Side-chain substitutions in a minibinder against NudC

The binder covers a surface of NudC, a Nudix-family NADH pyrophosphatase from Bacillales, where a largely hydrophobic helix lies beside strands and loops carrying polar and charged groups. All structures and binding changes described here come from computer modelling of the interface, and none has been measured.

The target sequence is: MIAQGFLIRGQEILMVKQHVERGDIVWNYPGGGIEEGETPEQACIREVEEETGYVVKITSLLVQTPQKYTFLTEIIGGELTVDRASEVNKDIIDAAWVAINDDEKFYLVTKPMLELLAAQNAFKQNLFI

The starting binder has 63 residues and three helices: INQMLLRKAKLLSLEQLEELIAFLKRQMREIGPGGVPRDNWEDVKYFIIVFSVAYDQKKREQQ

In silico complex, binder last:
């Protein structure tokens, strides 16, 4: 089982750049395996901090599939660590705030997740419209 | 089918659902199962089902 966290800032969402088994490099949402004795929420908080440096709290469960729990989160501390050499997990190459209109980074399951978030007003509407 | 996810999917318009289903089907054909994380690949199949069910339910509700 996987726990995954969405970190949202205005019209941006935090994504991680990672290796897959075939050797490709892809953009995904931060997350990872739920450890023994962990709740899905605890795993999400731990994985987000390990991969991005942000400390978060869970605000809601957005999506649950047979494979994973995906949570909406709120940043309560920390700062984005952009270290090419992850000390915790070498699969994570980078982390960045990605504009929700950056279509090249949203494909397969990352696109429908974005649309579900938008449908719930997770991204602030432009306050000047 | 997870009912919470289905309810959230029904917040999307018929047009959005149609576009997402078509997009996911194309991407599965173009990328293949080894080009993304395994859990993302399995979720795509699940999302196609959920979005299709949501589309059908919303369409019936408009009639």
């Amino acid at each position: 089982m996987i726990a995954q966290g969405f970190l949202i800032r205005g019209q941006e969402i935090l994504m991680v750049k990672q290796h897959v088994e075939r050797g490709d490099i892809v953009w995904n949402y931060p997350g990872g395996g739920i450890e023994e004795g962990e709740t899905p929420e605890q795993a999400c908080i731990r994985e987000v901090e390990e991969e991005t440096g942000y400390v978060v709290k869970i605000t809601s469960l957005l999506v649950q599939t047979p494979q994973k729990y995906t949570f909406l989160t709120e940043i309560i501390g920390g700062e984005l660590t952009v270290d090419r050499a992850s000390e915790v997990n070498k699969d994570i190459i980078d982390a960045a705030w990605v504009a929700i209109n950056d279509d090249e980074k949203f494909y397969l399951v990352t696109k429908p997740m974005l649309e579900l978030l938008a449908a719930q007003n997770a991204f602030k509407q432009n306050l000047f419209i | 089918i997870n009912q919470m996810l289905l309810r959230k999917a029904k917040l999307l318009s018929l047009e959005q659902l149609e576009e997402l289903i078509a997009f996911l089907k194309r991407q599965m054909r173009e990328i293949g199962p080894g080009g993304v994380p395994r859990d993302n690949w399995e979720d795509v199949k699940y999302f196609i089902i959920v979005f299709s069910v949501a589309y059908d339910q919303k369409k019936r509700e408009q009639q």

Each round alters the parent, meaning the best design so far, and its substitutions are carried forward only if the variant ranks higher.

Round 1 makes Q16L in the binder's second helix, where Gln16 only grazes target Glu115. Computed binding goes up, and the variant becomes the parent. Leu16 rests against Glu115, probably exploiting the nonpolar carbons that lie between a glutamate's backbone and its charged tip.

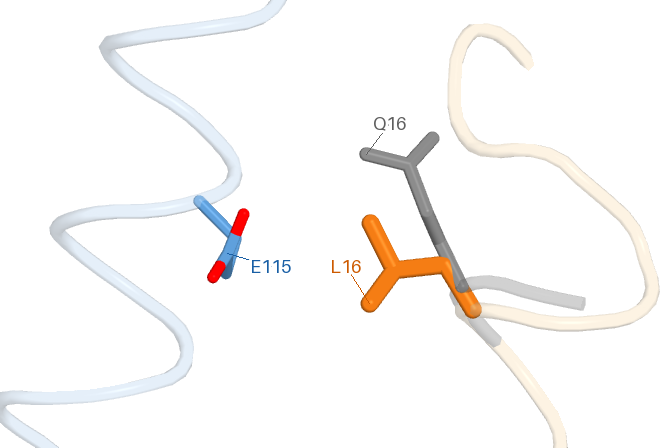
Q16L is shown beside target Glu115, with the old side chain gray, the new one orange and the target blue. Dashes in these pictures mark polar contacts in a single prediction; some don't hold up in repeat predictions, and the text doesn't count them.

Round 2 combines M4D/L5I/L12K. Binder Met4 touches target Leu61 and Val63, while Leu5 meets Val63 and Leu12 meets target Leu116. The set is expected to hurt. Ile5 keeps its partner and Lys12 forms a salt bridge with target Glu115, but Asp4 hardly reaches the surface. Lost hydrophobic packing may outweigh the new charge pair, though no single substitution can be blamed.

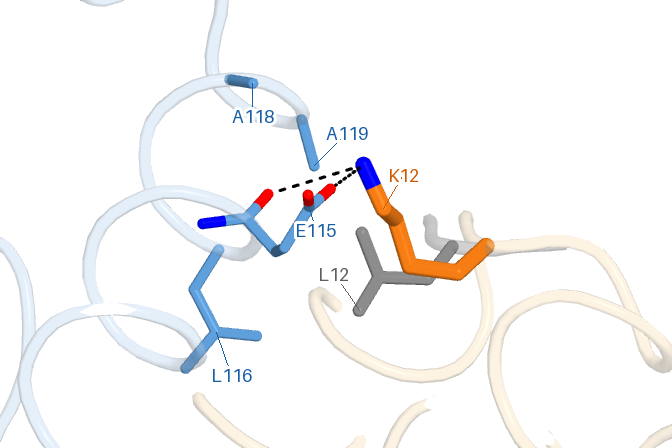
L12K is shown with target Glu115, Leu116 and Ala119.

Round 3 tries G34K/D39S/N40D. The binder's Gly34 makes a backbone hydrogen bond with target Arg22, Asp39 pairs with target Lys68, and Asn40 hydrogen-bonds to target Asn28 and Lys68. Computed binding stays about level. Asp40 takes over the salt bridge that Ser39 gives up, and Lys34 pairs with target Glu21. Moving the negative charge along by one residue may be an even trade.

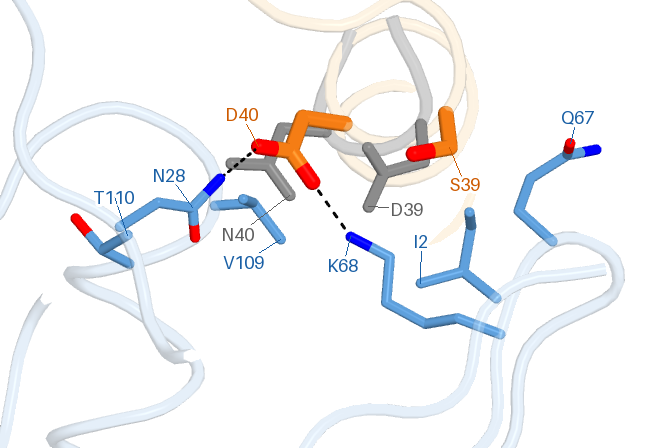
D39S/N40D is shown with target Asn28, Gln67 and Lys68.

In round 4, L20F replaces a leucine lying against target Pro112 and Glu115. Computed binding goes down. Phe20 has the same partners, so the contacts do not explain the loss; perhaps the rigid ring fits less comfortably.

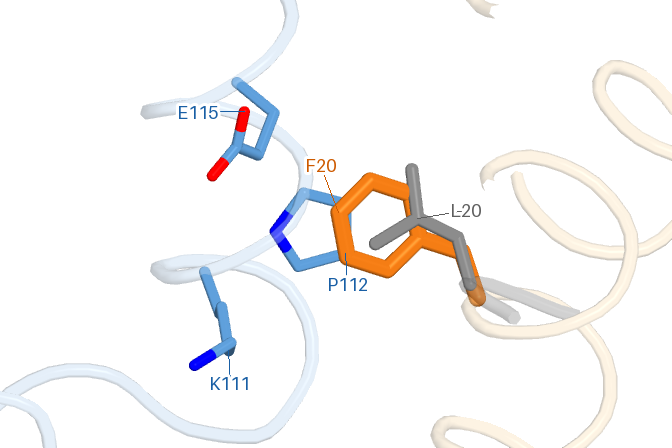
L20F appears beside target Lys111, Pro112 and Glu115.

Round 5 tests I31K, at a residue whose backbone hydrogen-bonds to target Arg22. Predicted binding hardly moves. Lys31 keeps that bond, which needs no particular side chain, and touches target Tyr107 as binder Gln27 loses its own contact there.

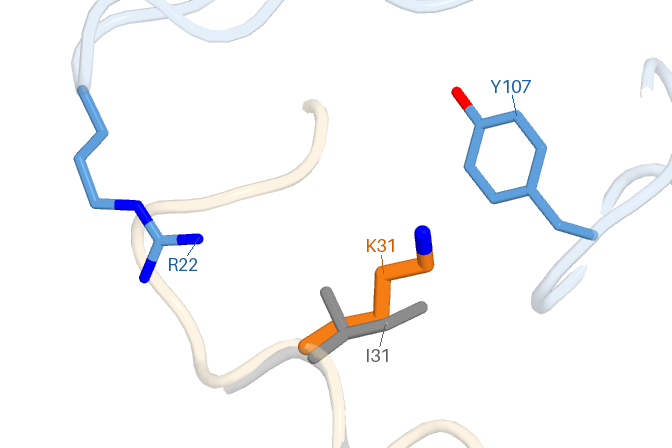
I31K is shown with target Arg22 and Tyr107.

Round 6 reverses a charge with R38E, where binder Arg38 forms a salt bridge with target Glu21. The substitution is expected to make little difference. Glu38 has no lasting target contact, suggesting that the bridge contributes little, as is common when water competes for the charges.

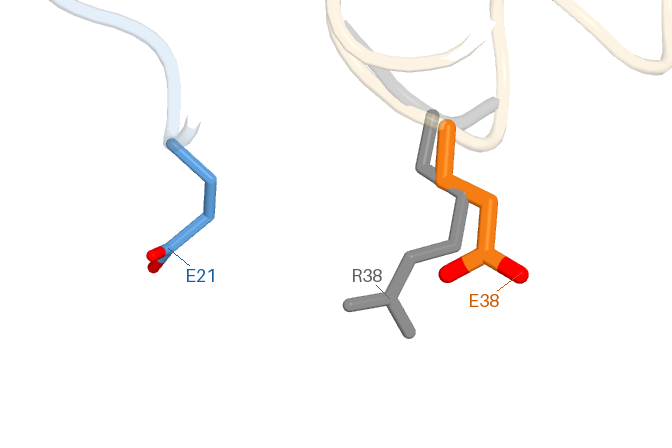
R38E is shown near target Glu21.

Round 7 makes L16R/D39S/N40D, changing the leucine on target Glu115 and the polar pair at target Lys68. Computed binding is essentially unchanged. Asp40 again takes over the bridge to Lys68. Arg16 pairs with Glu115 but also approaches target Lys111, so attraction and repulsion may offset each other.

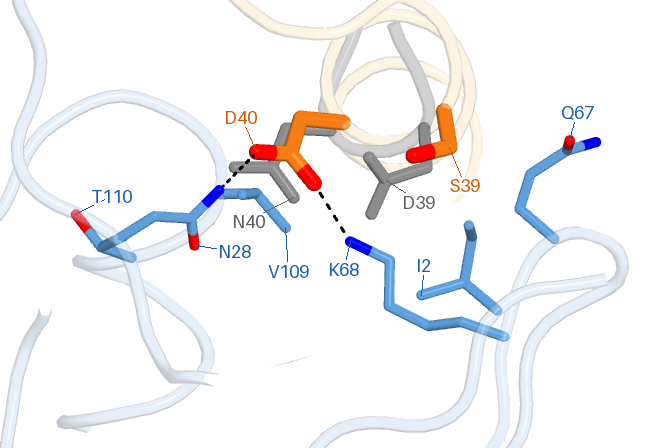
D39S/N40D appears among target Asn28, Gln67, Lys68 and Val109.

Round 8 introduces P37I at a loop proline resting on target Val20, Val26 and Asn28. Modelled binding holds steady. Ile37 keeps these neighbours and adds target Gln18, a reminder that a wider footprint need not improve a design.

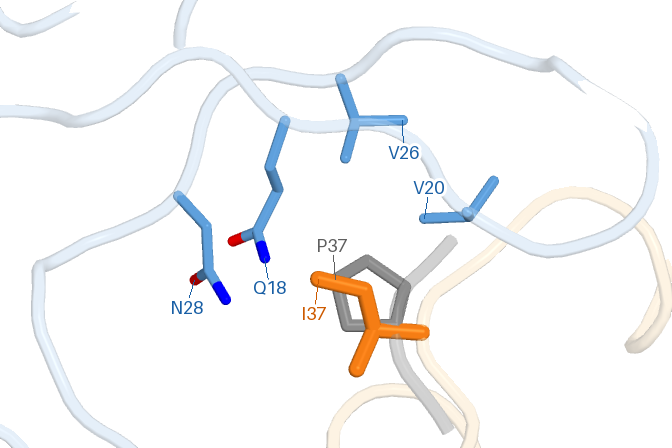
P37I is shown with target Gln18, Val20, Val26 and Asn28.

Round 9 makes V44A in the third helix, where binder Val44 sits against target Leu108. Computed binding goes up sharply, and the parent now carries Q16L/V44A. Ala44 still touches Leu108, and no new contact accounts for the gain. A plausible reading is that a methyl group fits this spot without crowding. Alanine also favors a helix more than the beta-branched valine does.

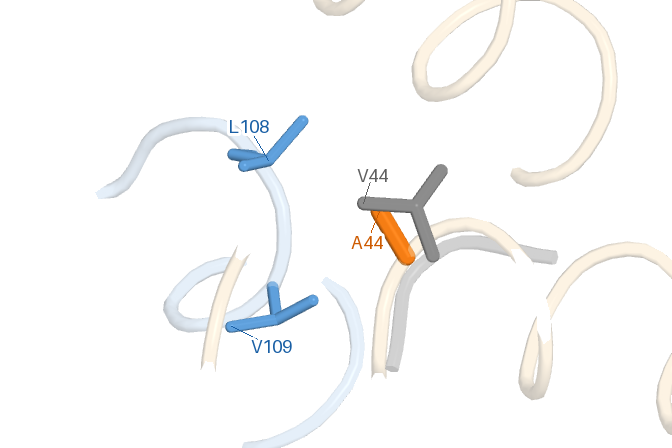
V44A is shown against target Leu108 and Val109.

Round 10 combines M4D/F23A/L24M. Binder Met4 lies on target Leu61 and Val63, Phe23 on target Tyr107, Leu108 and Lys111, and Leu24 on target Leu108 and Pro112. Together the substitutions are expected to help, and all three pass into the parent. Asp4 and Ala23 make little or no contact, while Met24 keeps the leucine's partners. Flexible methionine and less bulk next door might seat the second helix better, but the credit cannot be divided.

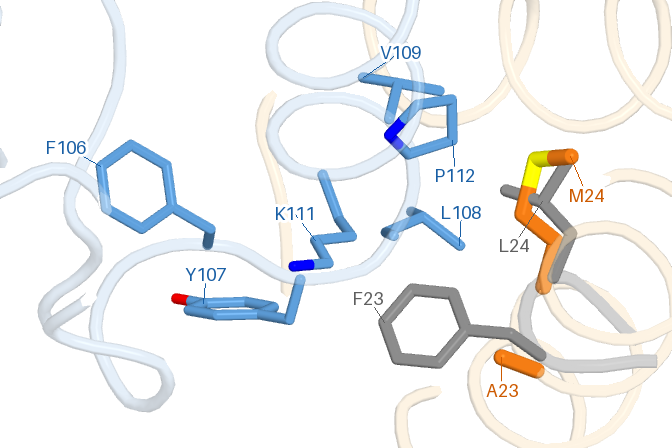
F23A/L24M is shown with target Tyr107, Leu108, Lys111 and Pro112.

In round 11, A44L replaces the alanine touching target Leu108. Computed binding goes down. Leu44 reaches target Val109 as well, but binder Met24 loses Leu108, as though the larger side chain disturbs the packing around it.

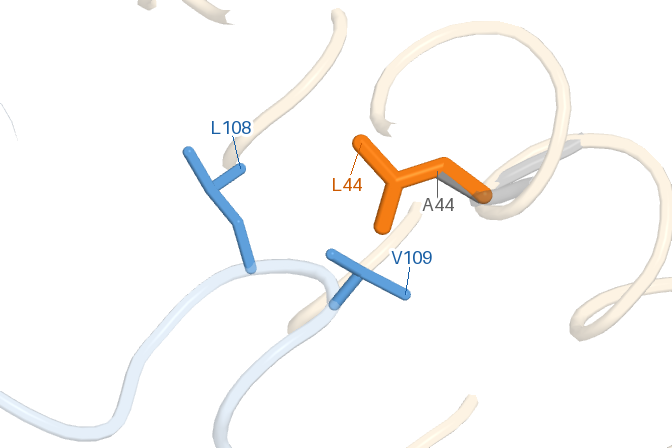
A44L appears beside target Leu108 and Val109.

Round 12 tries G35E at a loop glycine that skims target Val20, Arg22, Asp24 and Val26. The predicted effect is neutral. Glu35 lies along Arg22 but near the negative Asp24, which may cancel any benefit.

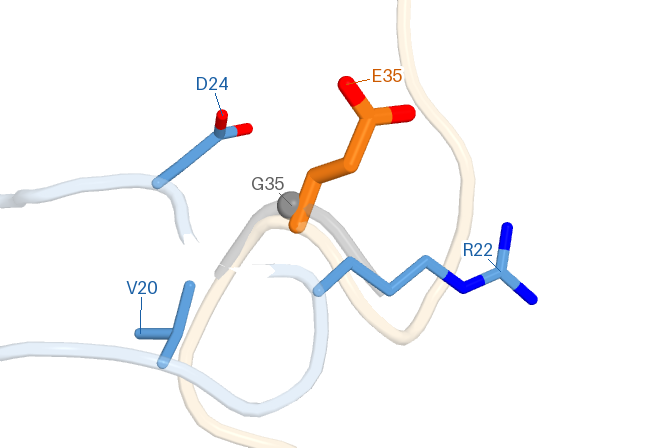
G35E is shown with target Val20, Arg22 and Asp24.

Round 13 makes P37Y, replacing the proline on target Val20 and Val26. Computed binding remains much the same. Tyr37 hydrogen-bonds to the target's Gln18, Asp91 and His19 backbone, but these bonds may merely replace ones made with water.

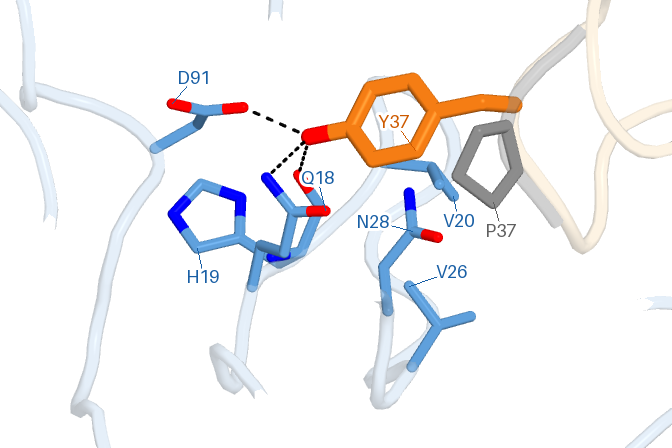
P37Y is shown among target Gln18, His19, Val20, Val26 and Asp91.

Round 14 tests L16K/M24L/E42L. Binder Leu16 touches target Glu115, Met24 touches target Leu108 and Pro112, and Glu42 touches target Gln67. The set is expected neither to help nor to hurt. Each position keeps its partners, and Lys16 adds a salt bridge to Glu115. Leucine thus seems workable at position 24, at least in this company.

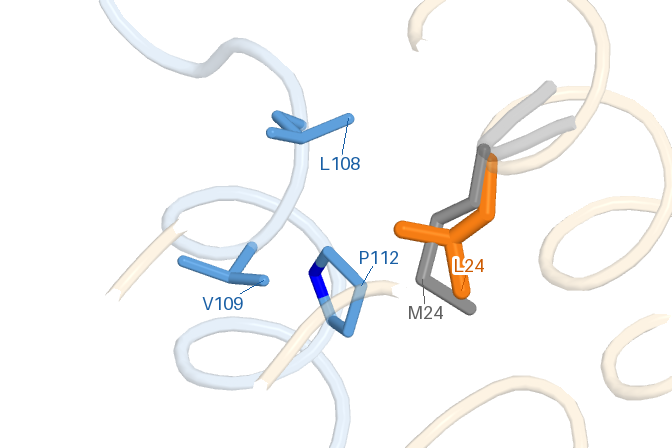
M24L appears with target Leu108, Val109 and Pro112.

Round 15 makes V36W/N40Y/A44M. The binder's Val36 and Ala44 both meet target Leu108, and Asn40 bonds to target Asn28 and Lys68. Computed binding goes down steeply. All three new side chains contact target Val109, and Tyr40 lacks the Lys68 bond. Binder Met24 loses its packing and binder Gln27 its bond to the Leu108 backbone, suggesting that the combined bulk displaces the second helix.

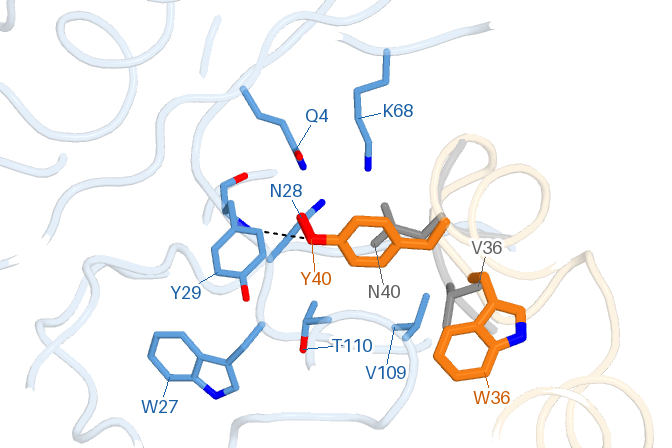
V36W/N40Y is shown with target Asn28, Lys68, Val109 and Thr110.

Round 16 combines L12Y/G34I/D39W. Binder Leu12 rests on target Leu116, Gly34 brushes target Val20 and Arg22, and Asp39 touches target Ile2 while pairing with Lys68. This is expected to hurt considerably. Tyr12 and Ile34 make hydrogen bonds to the target backbone, but Trp39 cannot form the salt bridge, and binder Asn40 also lets go of Lys68. Depriving that lysine of partners is one possible cause.

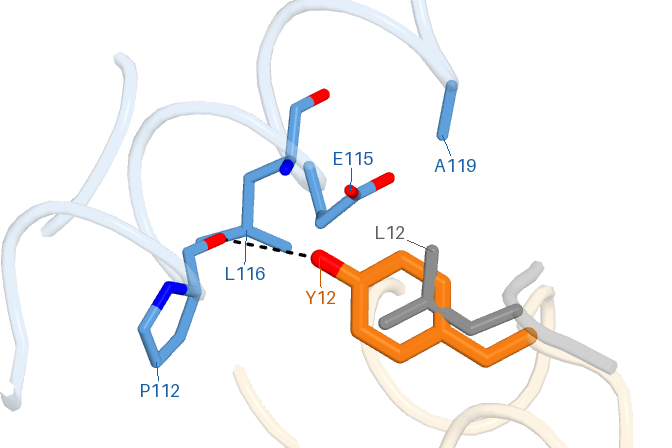
L12Y is shown with target Pro112, Glu115, Leu116 and Ala119.

Round 17 tries L11N/D43N/F51Y. Binder Leu11 lies at the fringe near target Ala119, Asp43 bonds to target Thr65 and pairs with Lys68, and Phe51 covers target Pro112 and Leu116. Computed binding goes down. Asn11 remains peripheral, Asn43 keeps the Thr65 bond without the salt bridge, and Tyr51 exchanges Leu116 for a bond to the Pro112 backbone. Either the missing charge or the more polar ring could be responsible.

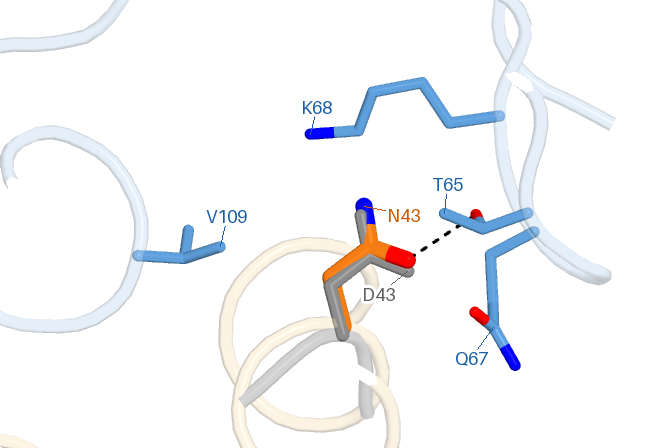
D43N appears among target Thr65, Gln67, Lys68 and Val109.

In round 18, Y46L replaces a tyrosine lying across target Thr65 and Pro66. Little changes in computed binding. Leu46 retains only Thr65 and neighbouring binder Phe47 sheds some contacts, so the ring at position 46 appears dispensable.

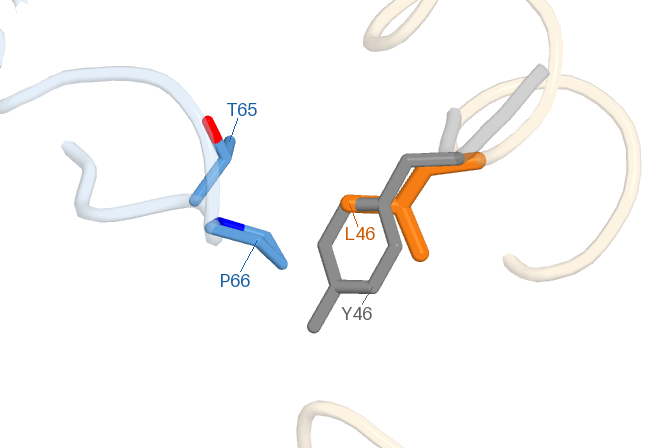
Y46L is shown beside target Thr65 and Pro66.

Round 19 makes A44K, at the alanine facing target Leu108. The substitution is expected to hurt badly. Lys44 still touches Leu108, while binder Met24 loses that contact, as it does with A44L. Crowding, compounded by a charge in hydrophobic surroundings, is the likely reason.

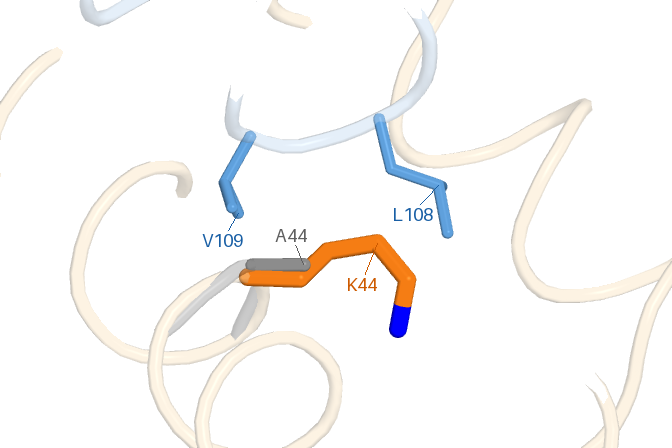
A44K is shown with target Leu108 and Val109.

The best design is the parent from round 10, which carries M4D/Q16L/F23A/L24M/V44A. Its interface is modelled with confidence, and its predicted binding is far better than that of the starting design.

Its sequence is: INQDLLRKAKLLSLELLEELIAAMKRQMREIGPGGVPRDNWEDAKYFIIVFSVAYDQKKREQQ

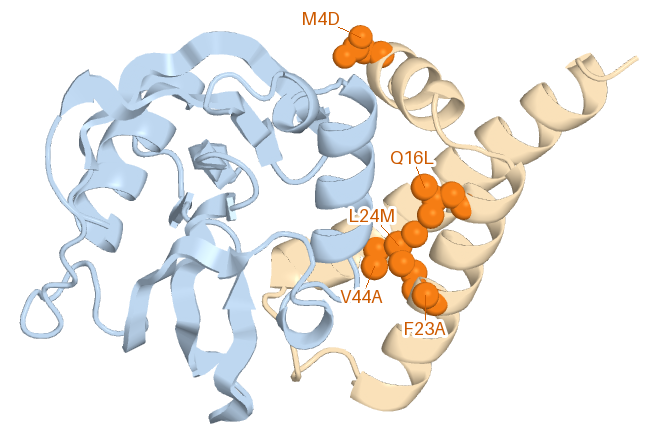
The whole complex is shown with the target pale blue, the binder pale orange and side chains that differ from the start as orange spheres.

Against this target, the predictions favor closely fitted hydrophobic side chains over the stretch from Leu108 to Leu116. The clearest preference is at binder position 44, where alanine outranks valine, leucine and lysine. Leucine suits positions 16 and 20, methionine or leucine serves at 24, and position 23 needs no ring. Binder Leu12, Phe47 and Phe51 complete this face, and Gln27 bonds to the target backbone, though none of these is tested alone.

Around target Lys68, the predictions favor compact polar residues, with aspartate at binder position 43 and another at 39 or 40, although that evidence comes from combined substitutions. Binder positions 31, 35, 37, 38 and 46 tolerate the replacements tried without benefiting from them. The changes to avoid, on these predictions, are bulk or charge at 44, phenylalanine at 20, and combinations that put large aromatics at 36, 39 or 40 or strip Lys68 of its acidic partners.